The target is a PH domain-containing protein from the bacterial order Rhodobacterales. Its binding site runs from a largely hydrophobic helical surface to a more polar region that takes in the neighbouring strands and loops.

Target sequence: MAETDLKPDRSAYVRAHAWMAVIGMGGAMAVLWAVDSPHIWTGAAGGLAAIALRGWYMASEELAVVWTLTDTALTGPAERNIPLTQIKTTRAMGSYVQVITRTGDKHLIKYQADPAATLHAIERAKA

The starting design is a 64-residue minibinder, two helices joined by a loop: QFFLLLRRRLITAAVAKFVSFLFNFDNNGYDNDDEDPERRRRRERLQRFFAGFFTRFVAHQAQA

This is the structural model for those sequences.
Amino acid sequence: MAETDLKPDRSAYVRAHAWMAVIGMGGAMAVLWAVDSPHIWTGAAGGLAAIALRGWYMASEELAVVWTLTDTALTGPAERNIPLTQIKTTRAMGSYVQVITRTGDKHLIKYQADPAATLHAIERAKA
Amino acid sequence: QFFLLLRRRLITAAVAKFVSFLFNFDNNGYDNDDEDPERRRRRERLQRFFAGFFTRFVAHQAQA
Repeated sequence: MAETDLKPDRSAYVRAHAWMAVIGMGGAMAVLWAVDSPHIWTGAAGGLAAIALRGWYMASEELAVVWTLTDTALTGPAERNIPLTQIKTTRAMGSYVQVITRTGDKHLIKYQADPAATLHAIERAKA
Repeated sequence: QFFLLLRRRLITAAVAKFVSFLFNFDNNGYDNDDEDPERRRRRERLQRFFAGFFTRFVAHQAQA
């Protein structure tokens, strides 16, 4: 039986949170600038700290989500079992691969090290 | 007095939306991947903590 685990990648998780940190730092600084704070740079420190804590606090939950690709189905958490014949569309979105079924359900496989490789593996299996 | 209260409410709303957008950035545009209530609750708790903290910090800065 051929099974491929589509595990979340820690490096992709970190890169996503680095992006969030940049946005968070910039946004916090912008808010402080808008209220004429003399301490605008503290927004950068606060934004970075908030995202770092989010990343650390959520890591055990997010990195435990594993989808498994078999010859017949794509299986995931919460008893999800998607027959390969039910997959209508797969596409890569940043570090994610989105799978859309013929019934319109949308599933997101997050934090892939190589989303294009994950996409191609799914498409190869369903063909 | 009235406009200061309105300004504070607008700042609070903007901060809440920004923090919500930021903390849900990686979940944007999909269904059902986040249906586990405990996962959602953990994320929302942290989101509310930082939104509250940042709102109070911004309000303190605006007093000066």

All structures and binding effects described here are computed, and none is measured.

## Position 23

What happens on changing phenylalanine 23 to isoleucine? In the binder's first helix, Phe23 lies against target Arg54 and hydrogen-bonds to it through the backbone.

The mutation is predicted to weaken binding, so the starting design remains the current lead. The variant cannot be placed reliably on the target, which leaves the cause uncertain, though a β-branched side chain may be a poor substitute for a flat ring here.

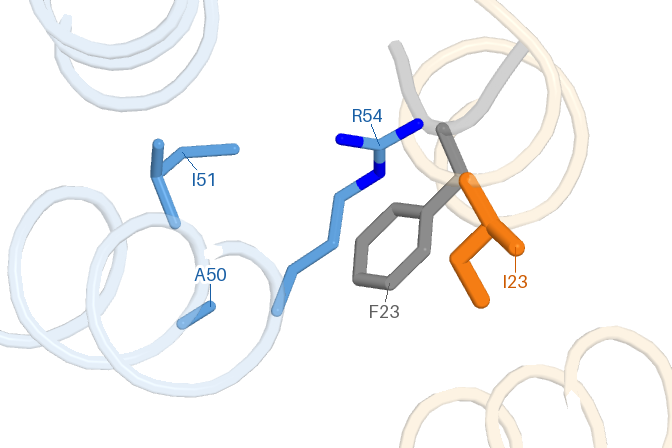
Phenylalanine 23 (gray) to isoleucine (orange), with target Ala50, Ile51 and Arg54 in blue. Dashes in these pictures mark polar contacts in a single prediction; the text goes by what most predictions agree on, which may be fewer bonds.

## Position 39

How does the second helix respond to changing arginine 39 to valine? Arg39 rests against target Glu61.

The modelled interface improves, and this variant becomes the current lead. Val39 touches both Glu61 and Glu62 of the target, while binder Arg43 no longer sits near the like charge of target Arg54. Despite the acidic surroundings, a compact side chain seems to fit better than a long positive one.

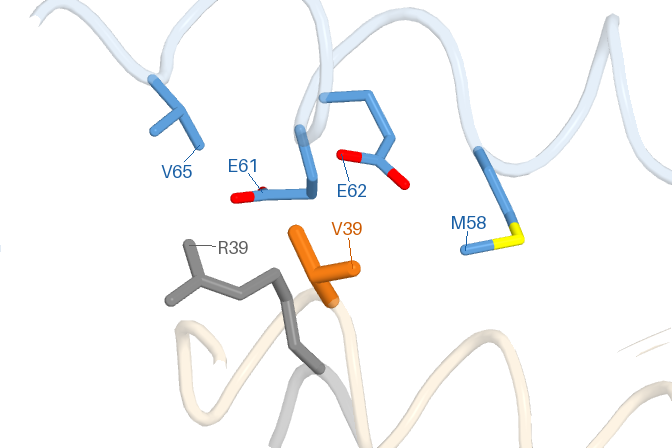
Arginine 39 to valine, with target Met58, Glu61, Glu62 and Val65.

## Position 30

What comes of trimming tyrosine 30 to alanine? This binder loop residue contacts target Met93, Tyr96 and Leu108, and its backbone hydrogen-bonds to target Gln98.

The mutation is expected to enhance affinity and is carried forward. Ala30 keeps only the Leu108 contact, and binder Gly29 takes over the backbone bond to Gln98. Removing the ring may let the loop settle more comfortably against the target's strands.

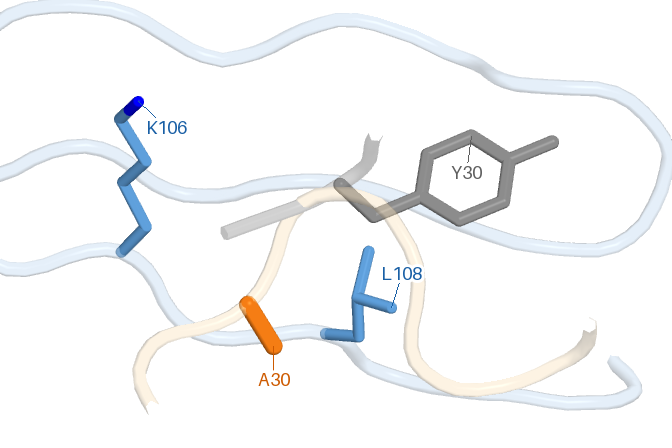
Tyrosine 30 to alanine near target Lys106 and Leu108, with the earlier binder overlaid on the new pose.

## Position 46

What is the effect of changing leucine 46 to lysine? Midway along the second helix, Leu46 nestles against target Arg54 and Tyr57.

The variant is predicted to be strongly deleterious and is dropped. No dependable bound structure emerges, but a positive charge beside Arg54, replacing hydrophobic packing, is a plausible cause.

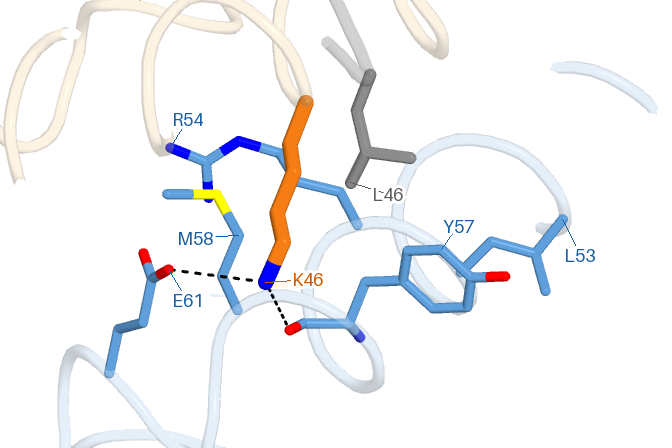
Leucine 46 to lysine, with target Leu53, Arg54, Tyr57 and Met58.

## Positions 28 and 62

What follows from changing asparagine 28 to serine and alanine 62 to histidine? Asn28, in the loop, grazes target Met93 and Leu108, while Ala62, near the binder's end, just reaches target Val35.

The pair is predicted to be neutral and is not kept. His62 hydrogen-bonds to the backbone of target Val35 and touches target Asp36. Ser28 has no lasting partner, and binder Val58 loses contact with target Val31, so gains and losses may cancel.

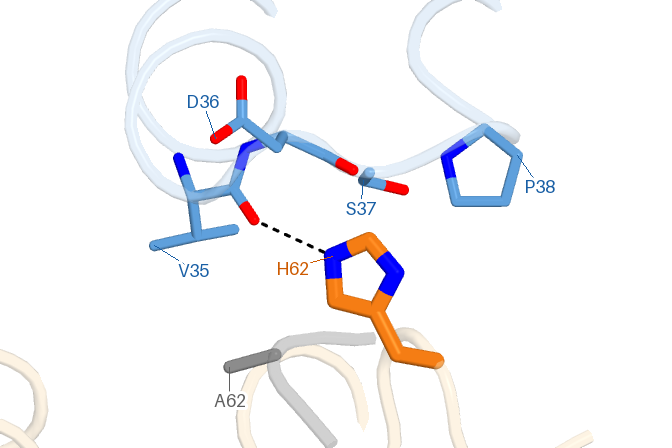
Alanine 62 to histidine near target Val35, Asp36 and Ser37, with the earlier binder overlaid on the new pose.

## Positions 23 and 39

How does the design fare with phenylalanine 23 to tyrosine and valine 39 to tyrosine? Phe23 contacts target Arg54, and Val39 sits against target Glu61 and Glu62.

The modelled interface deteriorates sharply, and the current lead stands. Both tyrosines form new hydrogen bonds, Tyr23 to the backbone of target Ala50 and Tyr39 to Glu62. However, binder Phe25 loses target Ile23, and binder Asp26 loses target Met20. The extra bulk may disturb nearby packing, although neither mutation can be blamed alone.

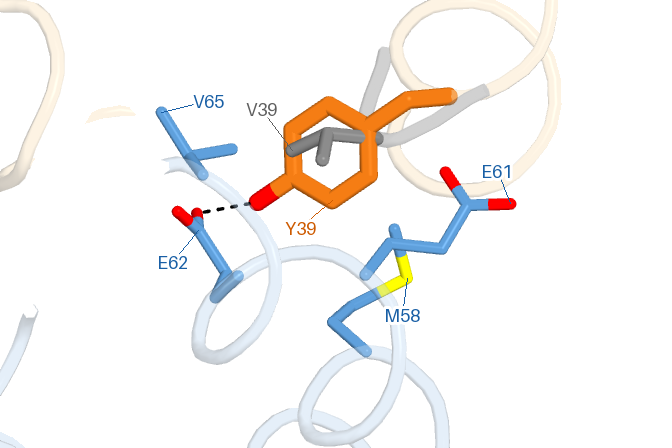
Valine 39 to tyrosine, with target Met58, Glu61, Glu62 and Val65.

## Positions 39 and 58

What about valine 39 to glycine together with valine 58 to tyrosine? At opposite ends of the second helix, Val39 meets target Glu61 and Glu62, and Val58 meets target Val31 and Val35.

This combination is expected to reduce affinity greatly and is set aside. Gly39 hardly reaches the target, while Tyr58 contacts target Leu32 and hydrogen-bonds to target Thr42. Binder Leu22 loses target Met20 and Ile23, and binder Phe23 loses its backbone bond to target Arg54. Glycine may loosen the helix and tyrosine may shift its seating, but their effects cannot be separated.

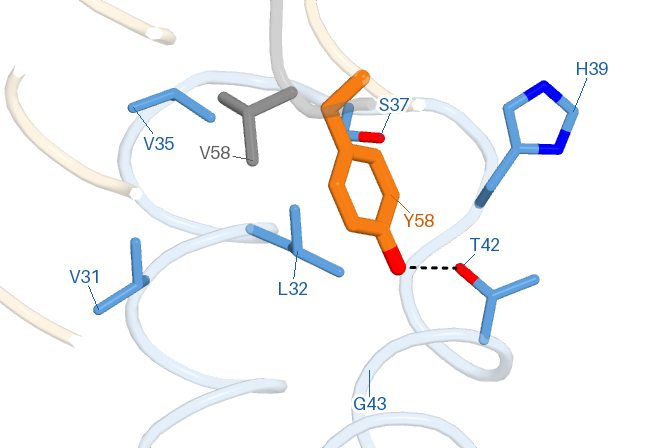
Valine 58 to tyrosine, with target Val31, Leu32, Val35 and Thr42.

## Positions 7 and 31

What do arginine 7 to leucine and aspartate 31 to proline do together? Arg7, in the first helix, brushes target Val35. Asp31, in the loop, lies against target Asp105 and Lys106 and hydrogen-bonds to the latter's backbone.

They are predicted to diminish binding, and neither is retained. Leu7 makes no stable contact. Pro31 gains a backbone bond to target Gln98 but loses the bonds to Lys106, and binder Asp26 and Asn27 lose theirs to target Tyr111 and Lys110, respectively. Proline's lack of a backbone NH could be responsible, though Leu7 may contribute.

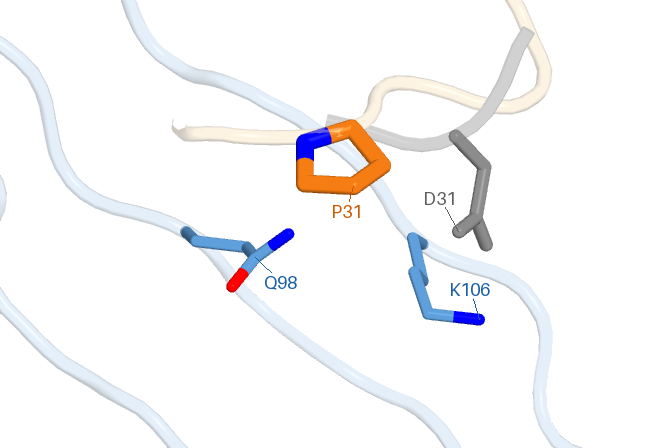
Aspartate 31 to proline near target Gln98 and Lys106, with the earlier binder overlaid on the new pose.

## Position 30 again

How does the loop take a change of alanine 30 to glutamate? Ala30 touches target Leu108.

Binding is predicted to weaken, so alanine stays. Glu30 contacts target His107 and Leu108 and forms a salt bridge with target Lys110, but binder Asp34 loses its hydrogen bond to the Leu108 backbone. With both tyrosine and glutamate trailing alanine, small size appears to matter more here than extra contacts.

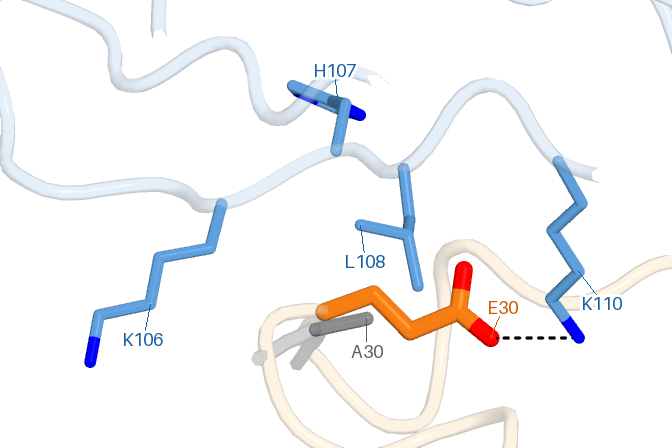
Alanine 30 to glutamate, with target Lys106, His107, Leu108 and Lys110.

## Position 57

What does a hydroxyl do when we change phenylalanine 57 to tyrosine? Late in the second helix, Phe57 leans on target Leu32.

The mutation is predicted to boost binding and joins the current lead. Binder Tyr57 keeps the Leu32 contact and hydrogen-bonds to target Thr42. That bond probably explains the gain, even though binder Phe54 no longer touches Leu32.

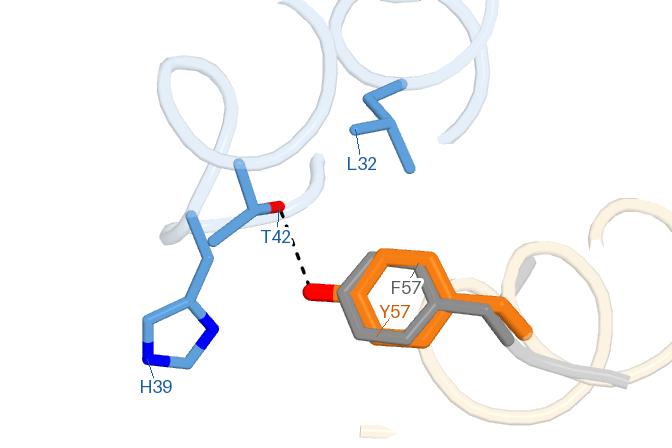
Phenylalanine 57 to tyrosine, with target Leu32, His39 and Thr42.

## Position 38

What results from changing glutamate 38 to glutamine? At the start of the second helix, Glu38 touches target Glu61, bringing like charges together.

Predicted binding is essentially unchanged, and the mutation is not adopted. Gln38 still touches Glu61, suggesting that the repulsion costs little.

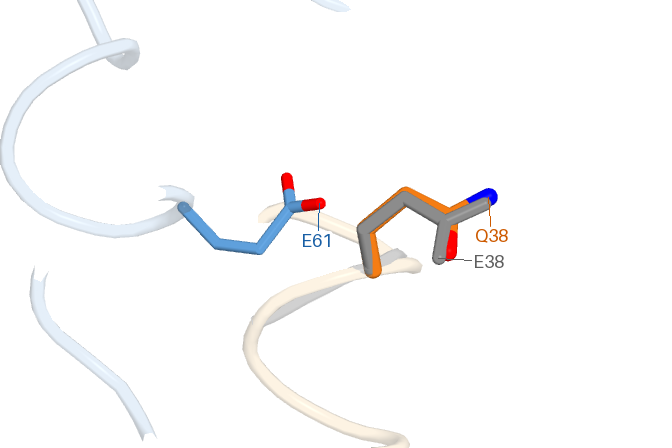
Glutamate 38 to glutamine, beside target Glu61.

## Arginine at position 39

With the other mutations in place, what happens on reverting valine 39 to arginine? Val39 still contacts target Glu61 and Glu62.

A large drop in affinity is expected, so valine remains. Arg39 also reaches target Met58 and Val65, yet forms no salt bridge with either glutamate. Binder Arg43 again approaches target Arg54, and the binder's loop loses contacts, including the Asp34 bond to target Leu108. The long side chain probably unsettles its surroundings.

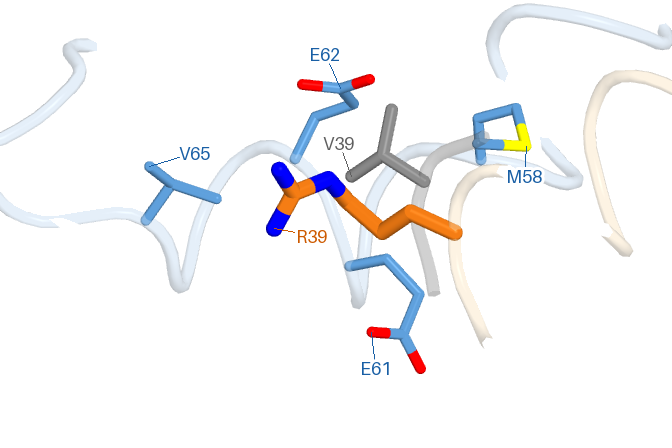
Valine 39 to arginine, with target Met58, Glu61, Glu62 and Val65.

## Isoleucine at position 39

And what of valine 39 to isoleucine? This adds a carbon where valine meets target Glu61 and Glu62.

The change is predicted to be neutral, and the current lead keeps valine. Ile39 touches the same glutamates, consistent with a preference for compact, branched hydrophobic residues.

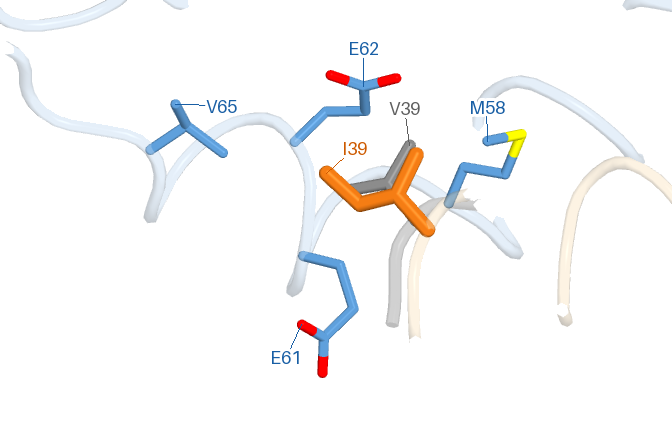
Valine 39 to isoleucine, with target Met58, Glu61, Glu62 and Val65.

## Position 42

How does shortening arginine 42 to asparagine play out? From the second helix, Arg42 lies along target Tyr57, Met58 and Glu61. It forms a salt bridge with Glu61 and hydrogen-bonds to the target's Ser60 and Tyr57 backbone.

The modelled interface deteriorates, so arginine is retained. Asn42 touches target Tyr57 and hydrogen-bonds to Glu61, but apparently lacks the reach and charge to sustain the rest of the network.

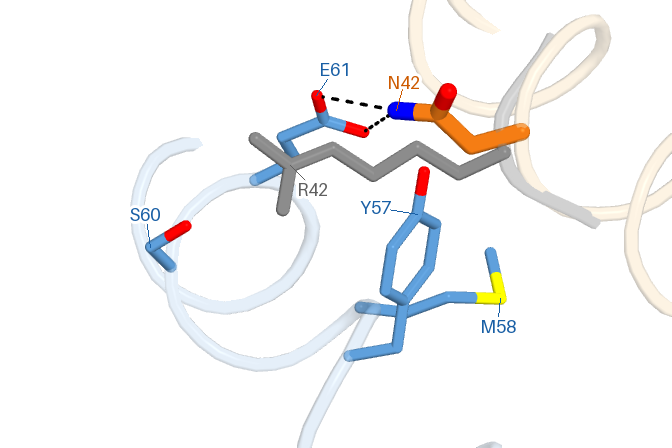
Arginine 42 to asparagine, with target Tyr57, Met58, Ser60 and Glu61.

## Positions 25 and 31

What is the joint effect of phenylalanine 25 to arginine and aspartate 31 to glutamate? Phe25, in the first helix, covers target Met20 and Ile23, while Asp31 contacts target Asp105 and Lys106.

The variant is predicted to be deleterious and goes no further. Glu31 preserves the aspartate's contacts, whereas Arg25 loses Met20. Lost hydrophobic packing is the likelier cause, though neither mutation is tested alone.

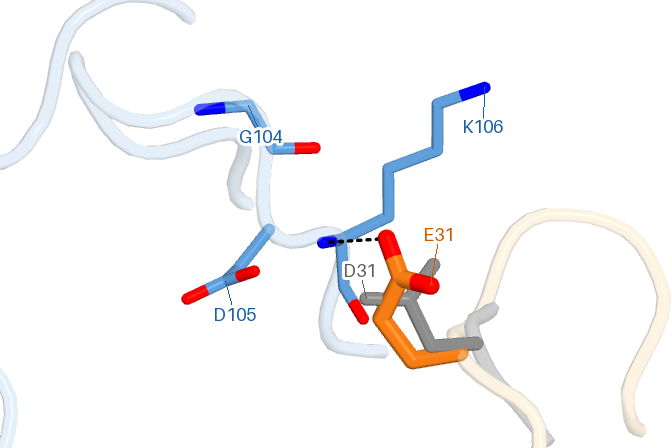
Aspartate 31 to glutamate, with target Gly104, Asp105 and Lys106.

## Position 63

What happens at the binder's tip on changing glutamine 63 to phenylalanine? Gln63 has no persistent contact with the target.

The mutation is expected to reduce affinity and is discarded. Phe63 finds no partner either. Far away, binder Arg43 moves near target Arg54, but the contacts offer no clear explanation.

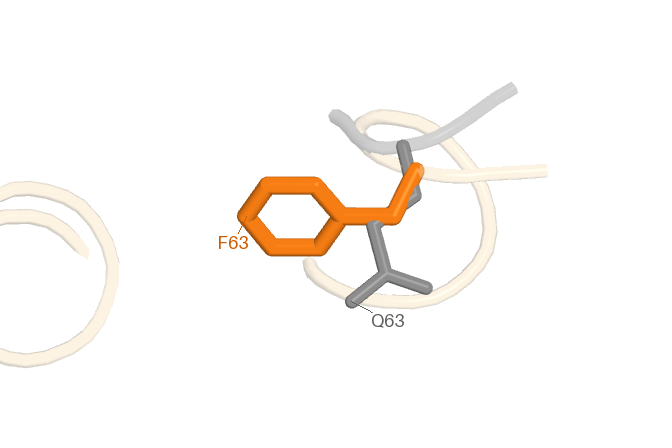
Glutamine 63 to phenylalanine, with no target residue close enough to show.

## Positions 38 and 59

How do glutamate 38 to proline and alanine 59 to valine affect the design? Both lie in the second helix, where Glu38 touches target Glu61 and Ala59 has no regular target partner.

Together they are predicted to strengthen binding, and both enter the current lead. Pro38 touches Glu61 without a like charge, Val59 stays off the target, and binder Asp36 gains a salt bridge with target Arg80. Proline often suits the start of a helix and may steady the adjoining loop. Charge removal alone seems insufficient, given the glutamine variant, and a contribution from Val59 cannot be excluded.

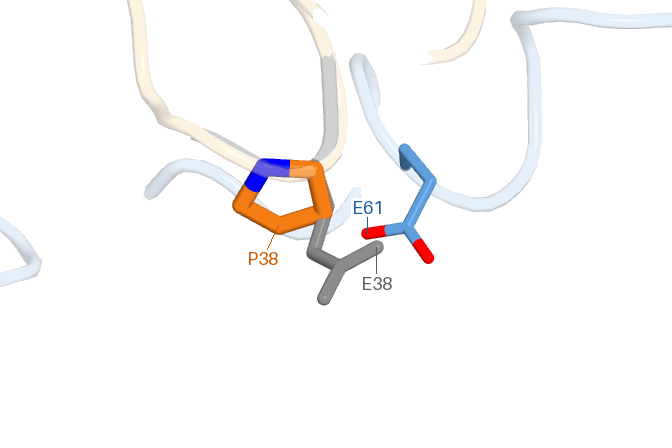
Glutamate 38 to proline, beside target Glu61.

## Position 26

What comes of changing aspartate 26 to asparagine? Near the end of the first helix, Asp26 forms salt bridges with target Arg54 and Lys110. It also touches the target's Met20 and Tyr96, hydrogen-bonds to its Tyr111 and sits near its negatively charged Glu62.

The modelled interface is about as good as before, so aspartate stays. Asn26 hydrogen-bonds to Arg54, Glu62 and Tyr111, and through its backbone to Lys110. These bonds and the relieved repulsion may offset the lost salt bridges.

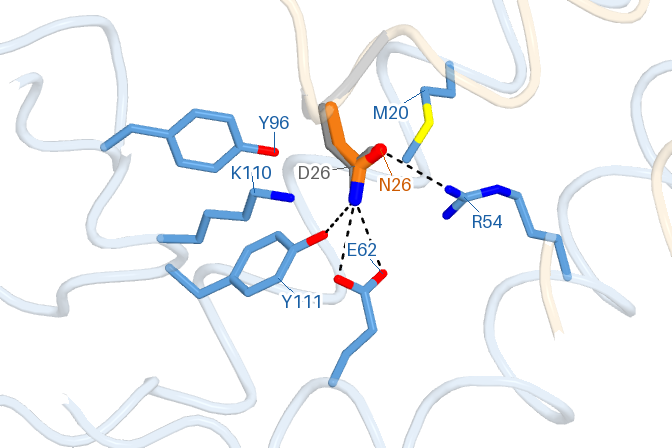
Aspartate 26 to asparagine, with target Met20, Arg54, Glu62, Tyr96, Lys110 and Tyr111.

## What this target wants

The best design overall carries tyrosine 30 to alanine, glutamate 38 to proline, arginine 39 to valine, phenylalanine 57 to tyrosine and alanine 59 to valine. It is predicted to bind far better than the starting design, with a confidently modelled interface.

Final sequence: QFFLLLRRRLITAAVAKFVSFLFNFDNNGADNDDEDPPVRRRRERLQRFFAGFFTRYVVHQAQA

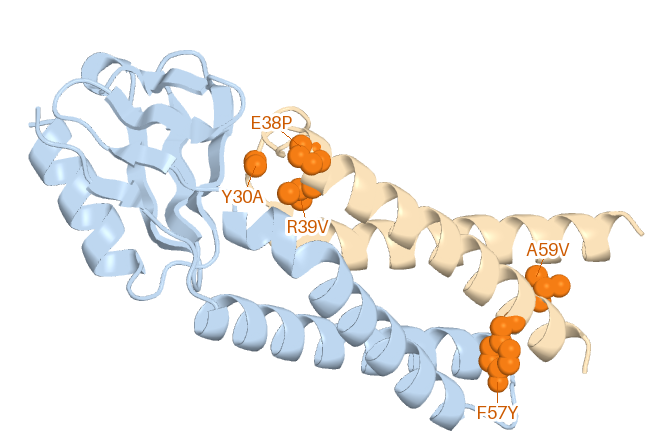
The final complex, with the target pale blue, the binder pale orange and the mutated side chains as orange spheres.

The predictions favor a hydrophobic face against the target's helices, built from binder Phe18, Leu22, Phe23, Phe25, Leu46, Phe50 and Val58. At its edge, a tyrosine at binder position 57 reaches target Thr42. Around target Glu61, they favor arginine at binder position 42 and valine or isoleucine at 39, with proline at 38 supported only in combination with valine at 59.

Toward the target's strands, they favor aspartate or asparagine at binder position 26, a small residue at 30, and a residue at 31 that can pair with the backbone of target Lys106. They argue against lysine at 46, arginine at 39, isoleucine at 23, asparagine at 42, phenylalanine at 63 and bulk at 30, and against adding polar contacts at the expense of the existing fit.